# Minibinder design against quinol monooxygenase YgiN

The target is quinol monooxygenase YgiN from Agrococcus.

Target sequence: MTDSTAPDGSNPDVTGTDATSTDAPGSDASSTDAPLVVTAIFRPAEGKREQVLAAMQRVIPRVHEEEGCNLYAIQEAEDGTIAMIEHWDSAATLDAHGAAAPVADFNVELEGLLASPVEVTRYTPIPMGDARKGVVLP

Starting binder sequence: SLFMAFLRFLKKKDRDLLYFFAAKVYQYAKNYPELSLEERAEAVAKEFNEFAKEKGRPEIKVSLEVTKNALENPEFFI

Modelled complex:
């Protein structure tokens, strides 16, 4: 139960804080309010693909309700690796997600189902070219 | 892994303890870059054990080893 008022009490205000606190162009201070992209790579253990997908089916709708979640979606490679791609409004919203009940439940449900630890990487988007095609989730 | 077995144990015993532990691990893994892994693990374990005692479950404690394993595991950052 991380439902104390502290974790998400500031999340609705992230955009307001961002707009008022980052005046300098190119300032690294703006990166705390910048959107983040995440990849999480899951390798199901032999025979566990359906169980991994079932756990994902249960958690994904819950994450979609979280403040600042703009994308939380999976795709499968030919070798059975499952990649999750995520987009969050800000580091604050991603941090709230990381400390929230859906992720804790998901981790418990994944126990014993993966051949190796999940590989998670955070990215700062670098828009290029066409405004729609050159950035994840314009 | 050691911490995943512990999380499963907590889910069976008391979900409040599960969520508290998971949140603390995440917070200390993400924040406090000035602290070593050992210092962060000591803080998480201490706070968890105090919370479990406050919740009437003083027999439920987490070891430093399990806590360090959790802090180094990327699954908490999905």
């Amino acid at each position: 139960m991380t439902d104390s008022t502290a974790p998400d009490g500031s999340n609705p205000d992230v955009t307001g804080t961002d707009a008022t606190s980052t005046d300098a162009p190119g300032s690294d201070a703006s990166s705390t309010d910048a959107p983040l992209v995440v990849t999480a790579i899951f390798r199901p253990a032999e025979g566990k693909r359906e169980q991994v997908l079932a756990a994902m089916q249960r958690v994904i709708p819950r994450v979609h309700e979280e403040e600042g979640c703009n994308l939380y979606a999976i795709q499968e490679a030919e070798d059975g690796t499952i990649a999750m791609i995520e987009h969050w409004d800000s580091a604050a919203t991603l941090d709230a997600h990381g400390a929230a009940a859906p992720v804790a439940d998901f981790n418990v449900e994944l126990e014993g189902l993966l051949a190796s630890p999940v590989e998670v990487t955070r990215y700062t988007p670098i828009p290029m070219g066409d405004a729609r095609k050159g950035v994840v989730l314009p | 892994s050691l911490f995943m077995a512990f999380l499963r144990f907590l889910k069976k015993k008391d979900r409040d303890l599960l969520y508290f532990f998971a949140a603390k691990v995440y917070q200390y893994a993400k924040n406090y870059p000035e602290l070593s892994l050992e210092e962060r693990a000591e803080a998480v374990a201490k706070e968890f054990n105090e919370f479990a005692k406050e919740k009437g479950r003083p027999e439920i404690k987490v070891s430093l080893e399990v806590t360090k394993n959790a802090l180094e595991n990327p699954e908490f950052f999905i």

Every structure and effect described here is computed from a prediction of the complex, not measured.

## The binder's tail and first two helices

Once the binder's Ile78Ser swap is considered, binding is expected to decrease relative to the starting design, which serves as the baseline. The swap replaces the hydrophobic side chain at the tip of the C-terminal tail with a small polar one. Losing nonpolar surface may be the cost, but neither design is placed reliably on the target.

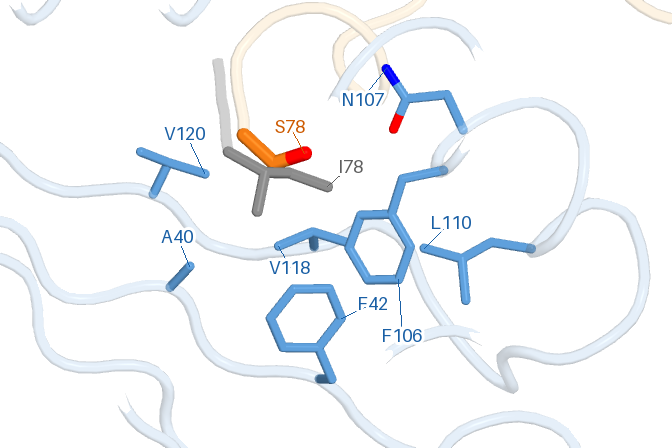
Ile78Ser, with the old side chain in gray, the new one in orange, and target residues including Phe42, Phe106 and Val118 in blue. Only one of the repeated predictions is pictured each time, with dashes for its possible hydrogen bonds; the text follows the consensus of the predictions, so the two can differ.

If the binder is given Tyr26Thr, it is predicted to bind worse than the baseline. A large aromatic ring on helix 2 gives way to a short, branched side chain that is generally less suited to helices. Neither version docks convincingly, so contacts cannot explain the loss.

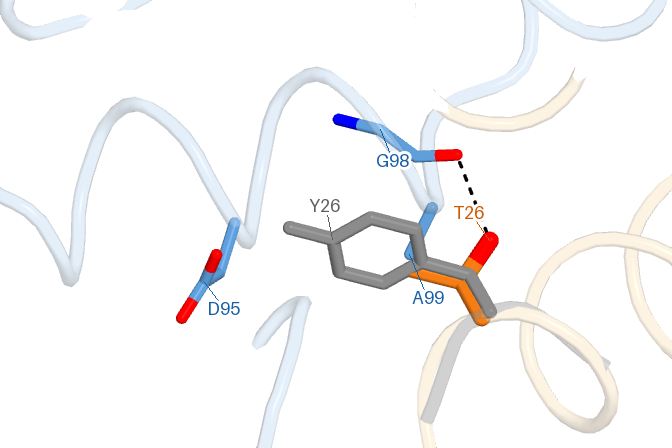
Tyr26Thr near target Asp95, Gly98 and Ala99, with the old binder laid onto the new pose.

The binder is modified through Tyr19Asp, and its predicted affinity falls. This swap also takes a ring from helix 2, leaving a negative charge in its place. The binding position is uncertain before and after, so the cause stays open.

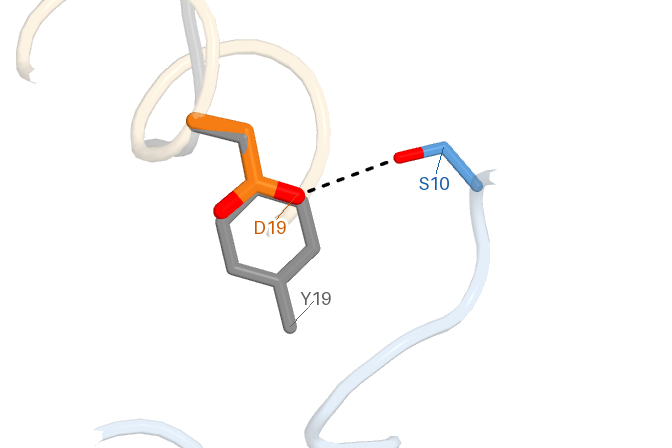
Tyr19Asp near target Ser10, with the old binder laid onto the new pose.

Variant Arg8Phe, assessed against the target, shows a predicted loss in affinity. Helix 1 trades a flexible, positive side chain for a neutral ring, again with no dependable contacts to compare. The starting design remains the baseline.

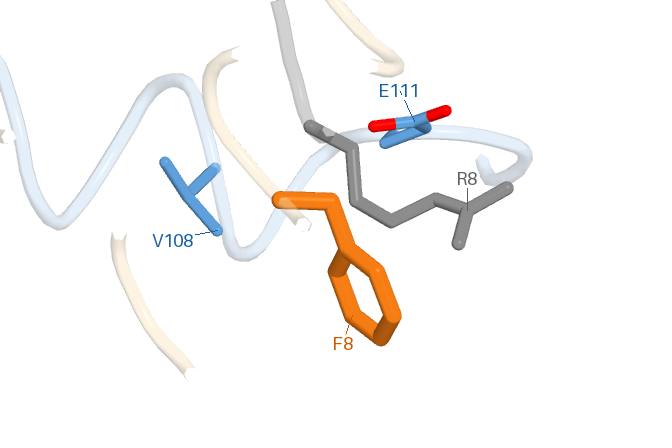
Arg8Phe with target Val108 and Glu111.

Per the model, Phe77Gly/Ile78Val probably boosts affinity, and the pair enters the baseline. The binder now settles into a definite position. Its Gly77 grazes target Gly98, while its Val78 lightly meets target residues including Phe42, Tyr72, His97 and Val118. A slimmer, more flexible tail may reach this surface more easily, though neither swap can be credited alone.

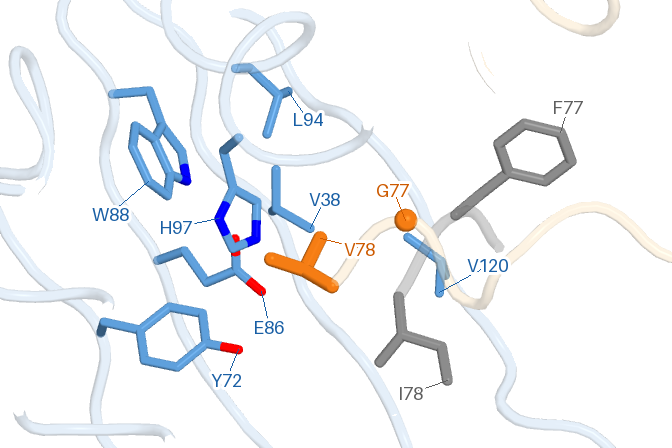
Phe77Gly/Ile78Val near target Tyr72, Glu86, His97 and Val120, with the old binder laid onto the new pose.

Once Phe76Thr is added to the tail, binding is expected to increase, and the swap is kept. The phenylalanine only skims target Asn107 and Val120. With threonine the binder shifts, and position 76 rests against Val120 and hydrogen-bonds to Asn107 through its backbone. Binder Glu75 also gains packing and a hydrogen bond with Asn107. The smaller residue plausibly lets the tail lie closer.

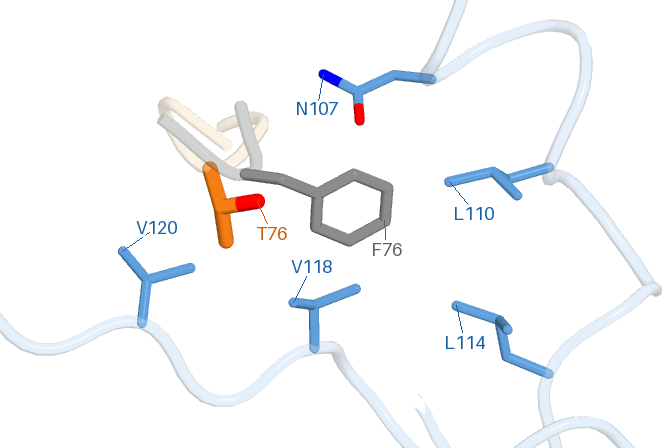
Phe76Thr with target Asn107, Val118 and Val120.

If the binder is given Met4Arg, it is predicted to bind far worse. In the baseline, Met4 on helix 1 leans against Glu111 in a target loop. Arginine might seem a natural partner for that acid, yet the variant has no reliable placement. Methionine's uncharged packing may matter more here than a possible charge pair.

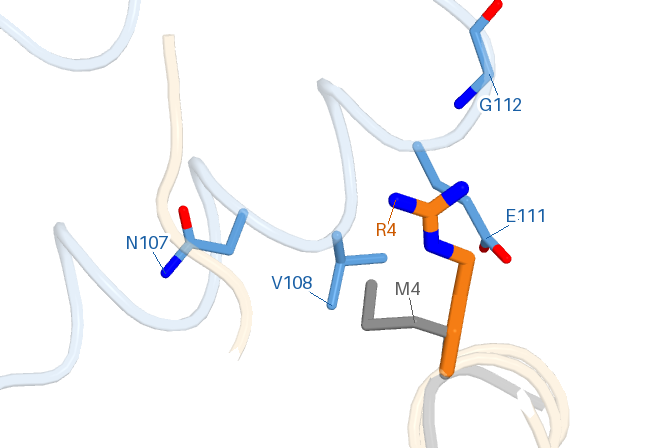
Met4Arg near target Val108 and Glu111, with the variant laid onto the earlier design's pose.

With the binder modified through Tyr19Met/Thr76Leu/Val78Tyr, predicted affinity falls sharply. In the baseline, binder Tyr19 lies against target Ala101, Ala104 and Asp105 and hydrogen-bonds to Asp105, while Thr76 engages target Asn107 and Val120. Binder Val78 nestles among target Ala40, Phe42, Phe106 and Val118, its backbone bonding to target Tyr72 and His97. The variant loses this defined arrangement. Methionine lacks the bonding hydroxyl and tyrosine may overfill the valine's site, but the effects cannot be separated.

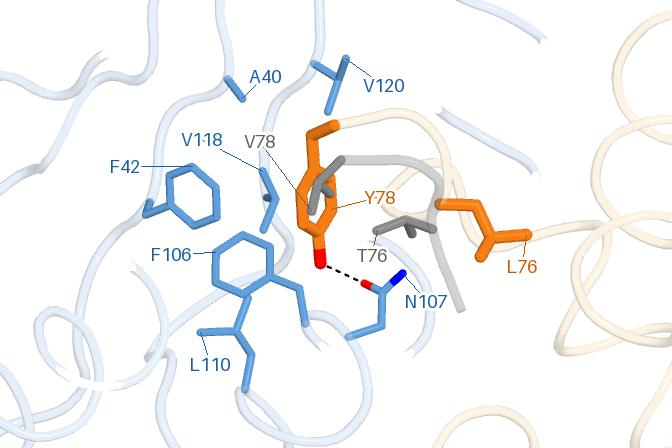
Thr76Leu/Val78Tyr with target Phe42, Phe106, Asn107 and Val120.

Variant Lys30Val/Val78Ile shows a computed loss in affinity. Binder Lys30, on helix 2, forms a salt bridge with target Asp95 despite lying near the like-charged target Arg122, whereas valine hardly reaches either. Binder Ile78 keeps much of the tip's packing but loses target Ala40 and the bond to Tyr72. As the binder moves, its Glu75 leaves target Asn107 and its Thr76 leaves target Val120. Either the missing charge or the bulkier tip could be responsible.

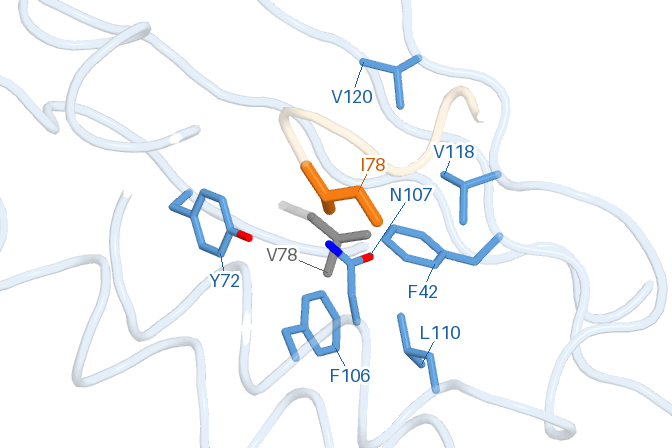
Val78Ile with target Phe42, Tyr72, Phe106 and Val118.

Per the model, Leu7Met probably raises affinity, and it joins the baseline. Both side chains reach from helix 1 to target Val108. The binder shifts, and its Glu75 loses the hydrogen bond to target Asn107. Flexible methionine may fit the valine better, but the contacts do not explain the gain.

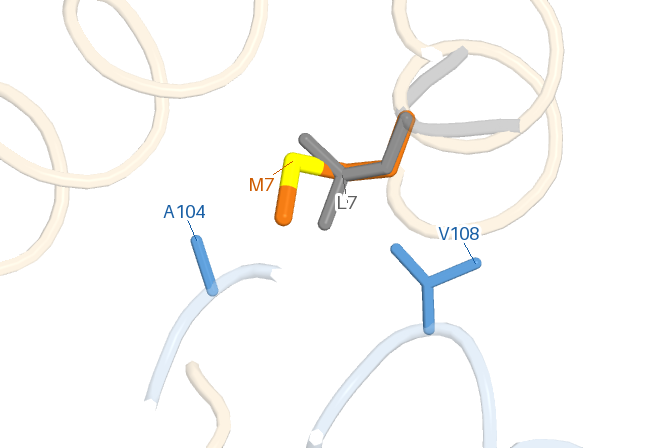
Leu7Met near target Ala104 and Val108, with the old binder laid onto the new pose.

## The scaffold around the contact face

Once Phe9Lys is introduced, binding is expected to decrease greatly. Binder Phe9, on helix 1, has no lasting contact with the target, yet the lysine variant cannot be placed with confidence. The ring may support the binder's own fold in a way that a charged side chain cannot.

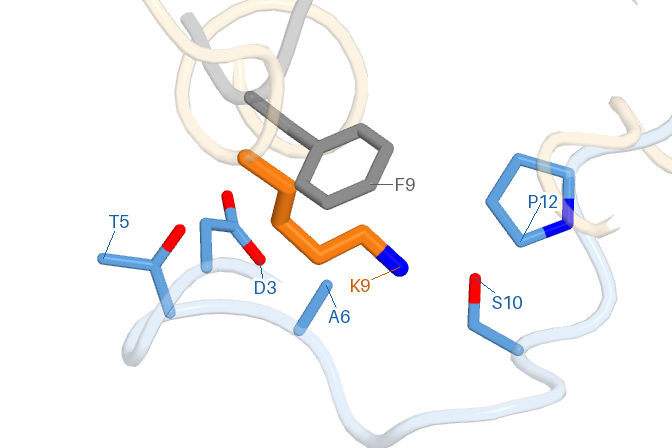
Phe9Lys near target Asp3, Thr5 and Pro12, with the variant laid onto the earlier design's pose.

If the binder is given Asn49Glu/Gly77Asp, it is predicted to bind much worse. Its Asn49, on helix 3, makes no consistent target contact, and its Gly77 just brushes target His97, Gly98, Val103 and Val120. With both acids present, the docking becomes uncertain. A charge at 77 may be awkward beside this largely nonpolar patch, though the helix 3 swap could also contribute.

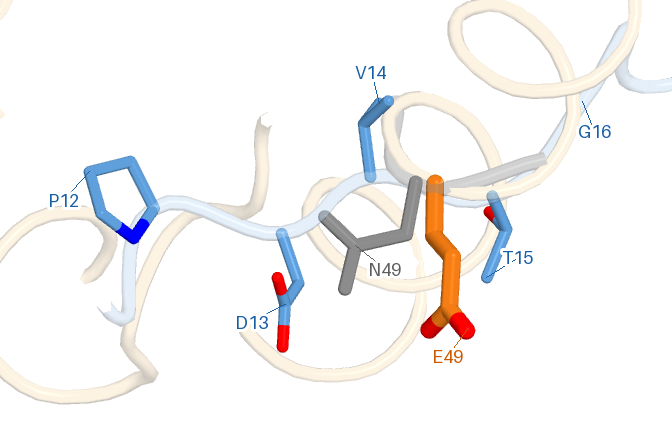
Asn49Glu near target Pro12, Asp13 and Val14, with the variant laid onto the earlier design's pose.

The binder is altered through Ala52Met, and its modelled affinity drops steeply. Neither residue at this helix 3 position holds a contact with the target. The binder nonetheless moves, and its Ala22 comes away from target Ala104. The added bulk may disturb how the binder's helices fit together.

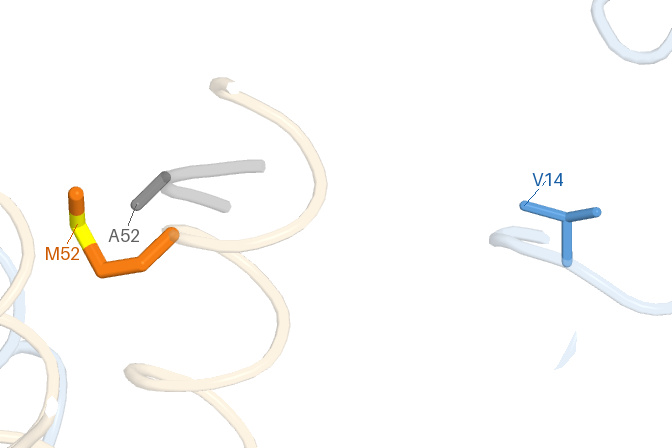
Ala52Met with target Val14.

Variant Phe9Arg/Val62Asp shows a large predicted loss in affinity. Neither binder Phe9 nor its loop residue Val62 steadily touches the target, but making both charged leaves no trustworthy docking position. As with Phe9Lys, weakened internal packing is a plausible cause, though neither swap is isolated here.

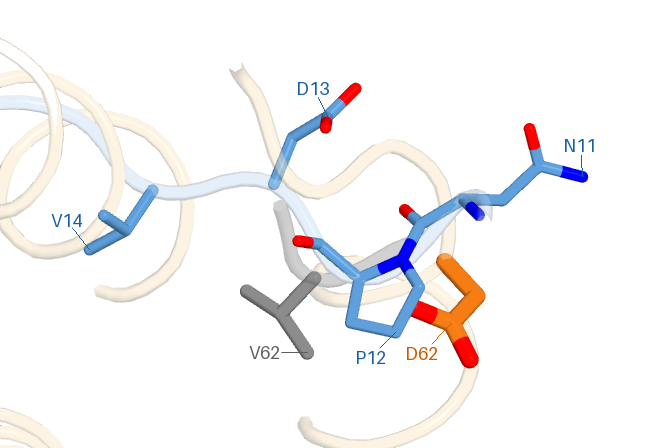
Val62Asp near target Asn11, Pro12 and Asp13, with the variant laid onto the earlier design's pose.

## The target's helical face, from Asp95 to Glu109

Per the model, Lys11Tyr probably boosts affinity by a wide margin, and it is carried forward. The helix 1 lysine only glances off target Val108 and Glu109. Tyrosine lies across target Asp105, Val108 and Glu109 and hydrogen-bonds to Glu109. The binder also shifts, and its Arg15 gains a salt bridge with Asp105. Although this patch is acidic, it seems better served at position 11 by a broad ring with a hydroxyl than by a positive charge.

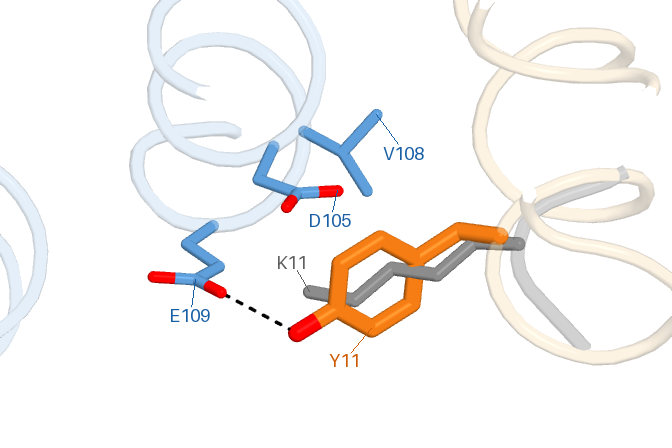
Lys11Tyr near target Asp105, Val108 and Glu109, with the old binder laid onto the new pose.

Once Lys13Glu/Pro74Tyr/Glu75Asn is applied, binding is expected to increase, and all three swaps enter the baseline. Binder Pro74 has no regular partner, whereas Tyr74 rests on target Asn107 and hydrogen-bonds to it. With the binder repositioned, residue 75 trades packing on Asn107 for a hydrogen bond to the backbone of target Val118. Position 13, on helix 1, has no stable target contact either way. The tail's new bonds are a plausible explanation, but each swap's share is unknown.

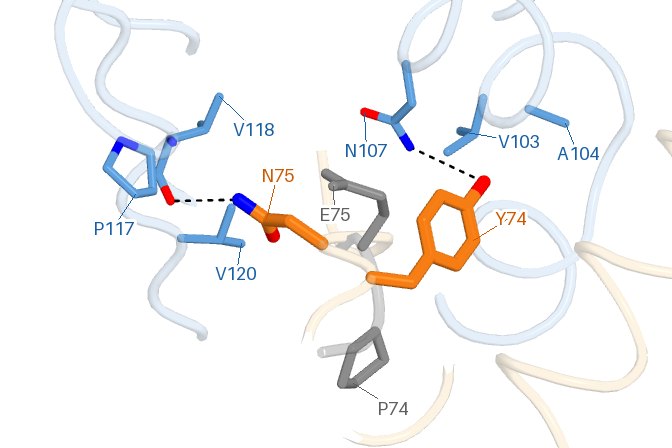
Pro74Tyr/Glu75Asn with target Asn107, Pro117 and Val118.

If the binder is given Arg8Lys/Tyr26Leu/Gly77Met, it is predicted to bind about the same, so the baseline stands. Binder Arg8 forms a salt bridge with target Glu111, while lysine instead lies against Val108 and Glu111. Binder Tyr26 hydrogen-bonds to target Asp95 and Arg122 and covers Asp95, Gly98 and Ala99, of which leucine retains only Ala99. Binder Met77 packs against target Asn107, where glycine makes only faint contacts elsewhere. In the shifted complex, the backbone of binder Val78 swaps its bond with target Tyr72 for one with Asn107, and binder Ala23 leaves Ala99. The new contacts may offset those lost.

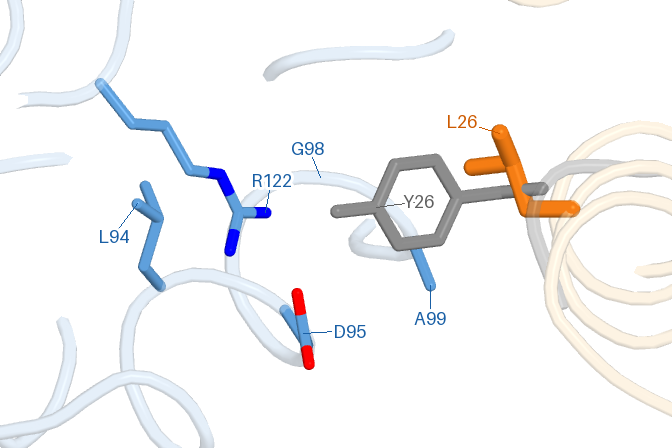
Tyr26Leu with target Asp95, Gly98, Ala99 and Arg122.

The binder is changed through Leu18Arg, and its predicted affinity falls heavily. Leu18, on helix 2, sits against target Ala104 and Val108, and the arginine variant has no well-defined position. A long, charged side chain probably suits this small nonpolar patch poorly, even with acids nearby.

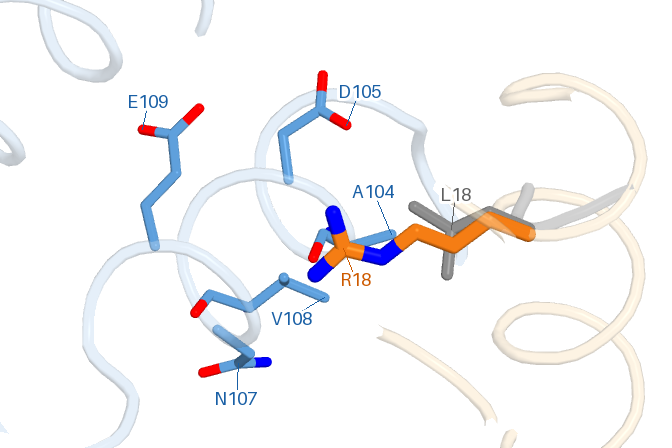
Leu18Arg near target Ala104, Asp105 and Val108, with the variant laid onto the earlier design's pose.

## The whole interface

The best design carries Leu7Met/Lys11Tyr/Lys13Glu/Pro74Tyr/Glu75Asn/Phe76Thr/Phe77Gly/Ile78Val. It is predicted to bind far better than the starting design, and its interface is modelled with confidence.

Final binder sequence: SLFMAFMRFLYKEDRDLLYFFAAKVYQYAKNYPELSLEERAEAVAKEFNEFAKEKGRPEIKVSLEVTKNALENYNTGV

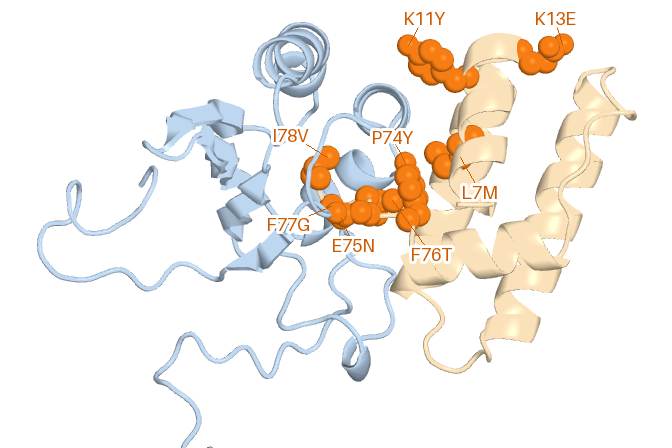
The final complex, with the target in pale blue, the binder in pale orange, and side chains that differ from the start as orange spheres.

Along the target's helical face, the predictions favor hydrophobic side chains over the nonpolar spots and tyrosines where those spots border acids. Binder Met7 and Leu18 cover target Val108, with Leu18 also on Ala104. Binder Tyr11, Tyr19 and Tyr26 combine packing with hydrogen bonds to target Glu109, Asp105 and Asp95, respectively. Positive binder residues supply salt bridges, Arg8 to target Glu111, Arg15 to Asp105 and Lys30 to Asp95, while binder Met4 rests on Glu111. Positions 8 and 26 show some latitude, since lysine and leucine are tolerated there together with Met77.

In the binder's tail, the predictions favor a compact hydrophobic tip, with Val78 against target Phe42, Phe106 and Val118 and its backbone bonded to Tyr72 and His97. They prefer threonine to phenylalanine at 76, and they favor the combination that places hydrogen-bonding residues at 74 and 75, facing target Asn107 and the Val118 backbone.

The predictions argue against arginine at binder positions 4 and 18, however inviting the nearby acids look, and against Phe8, Asp19, Thr26 or Ser78 in the binder. A tip larger than valine and an acid at 77 are also suspect, though that evidence comes from combined swaps. Away from the interface, they favor keeping binder Phe9 hydrophobic and Ala52 small.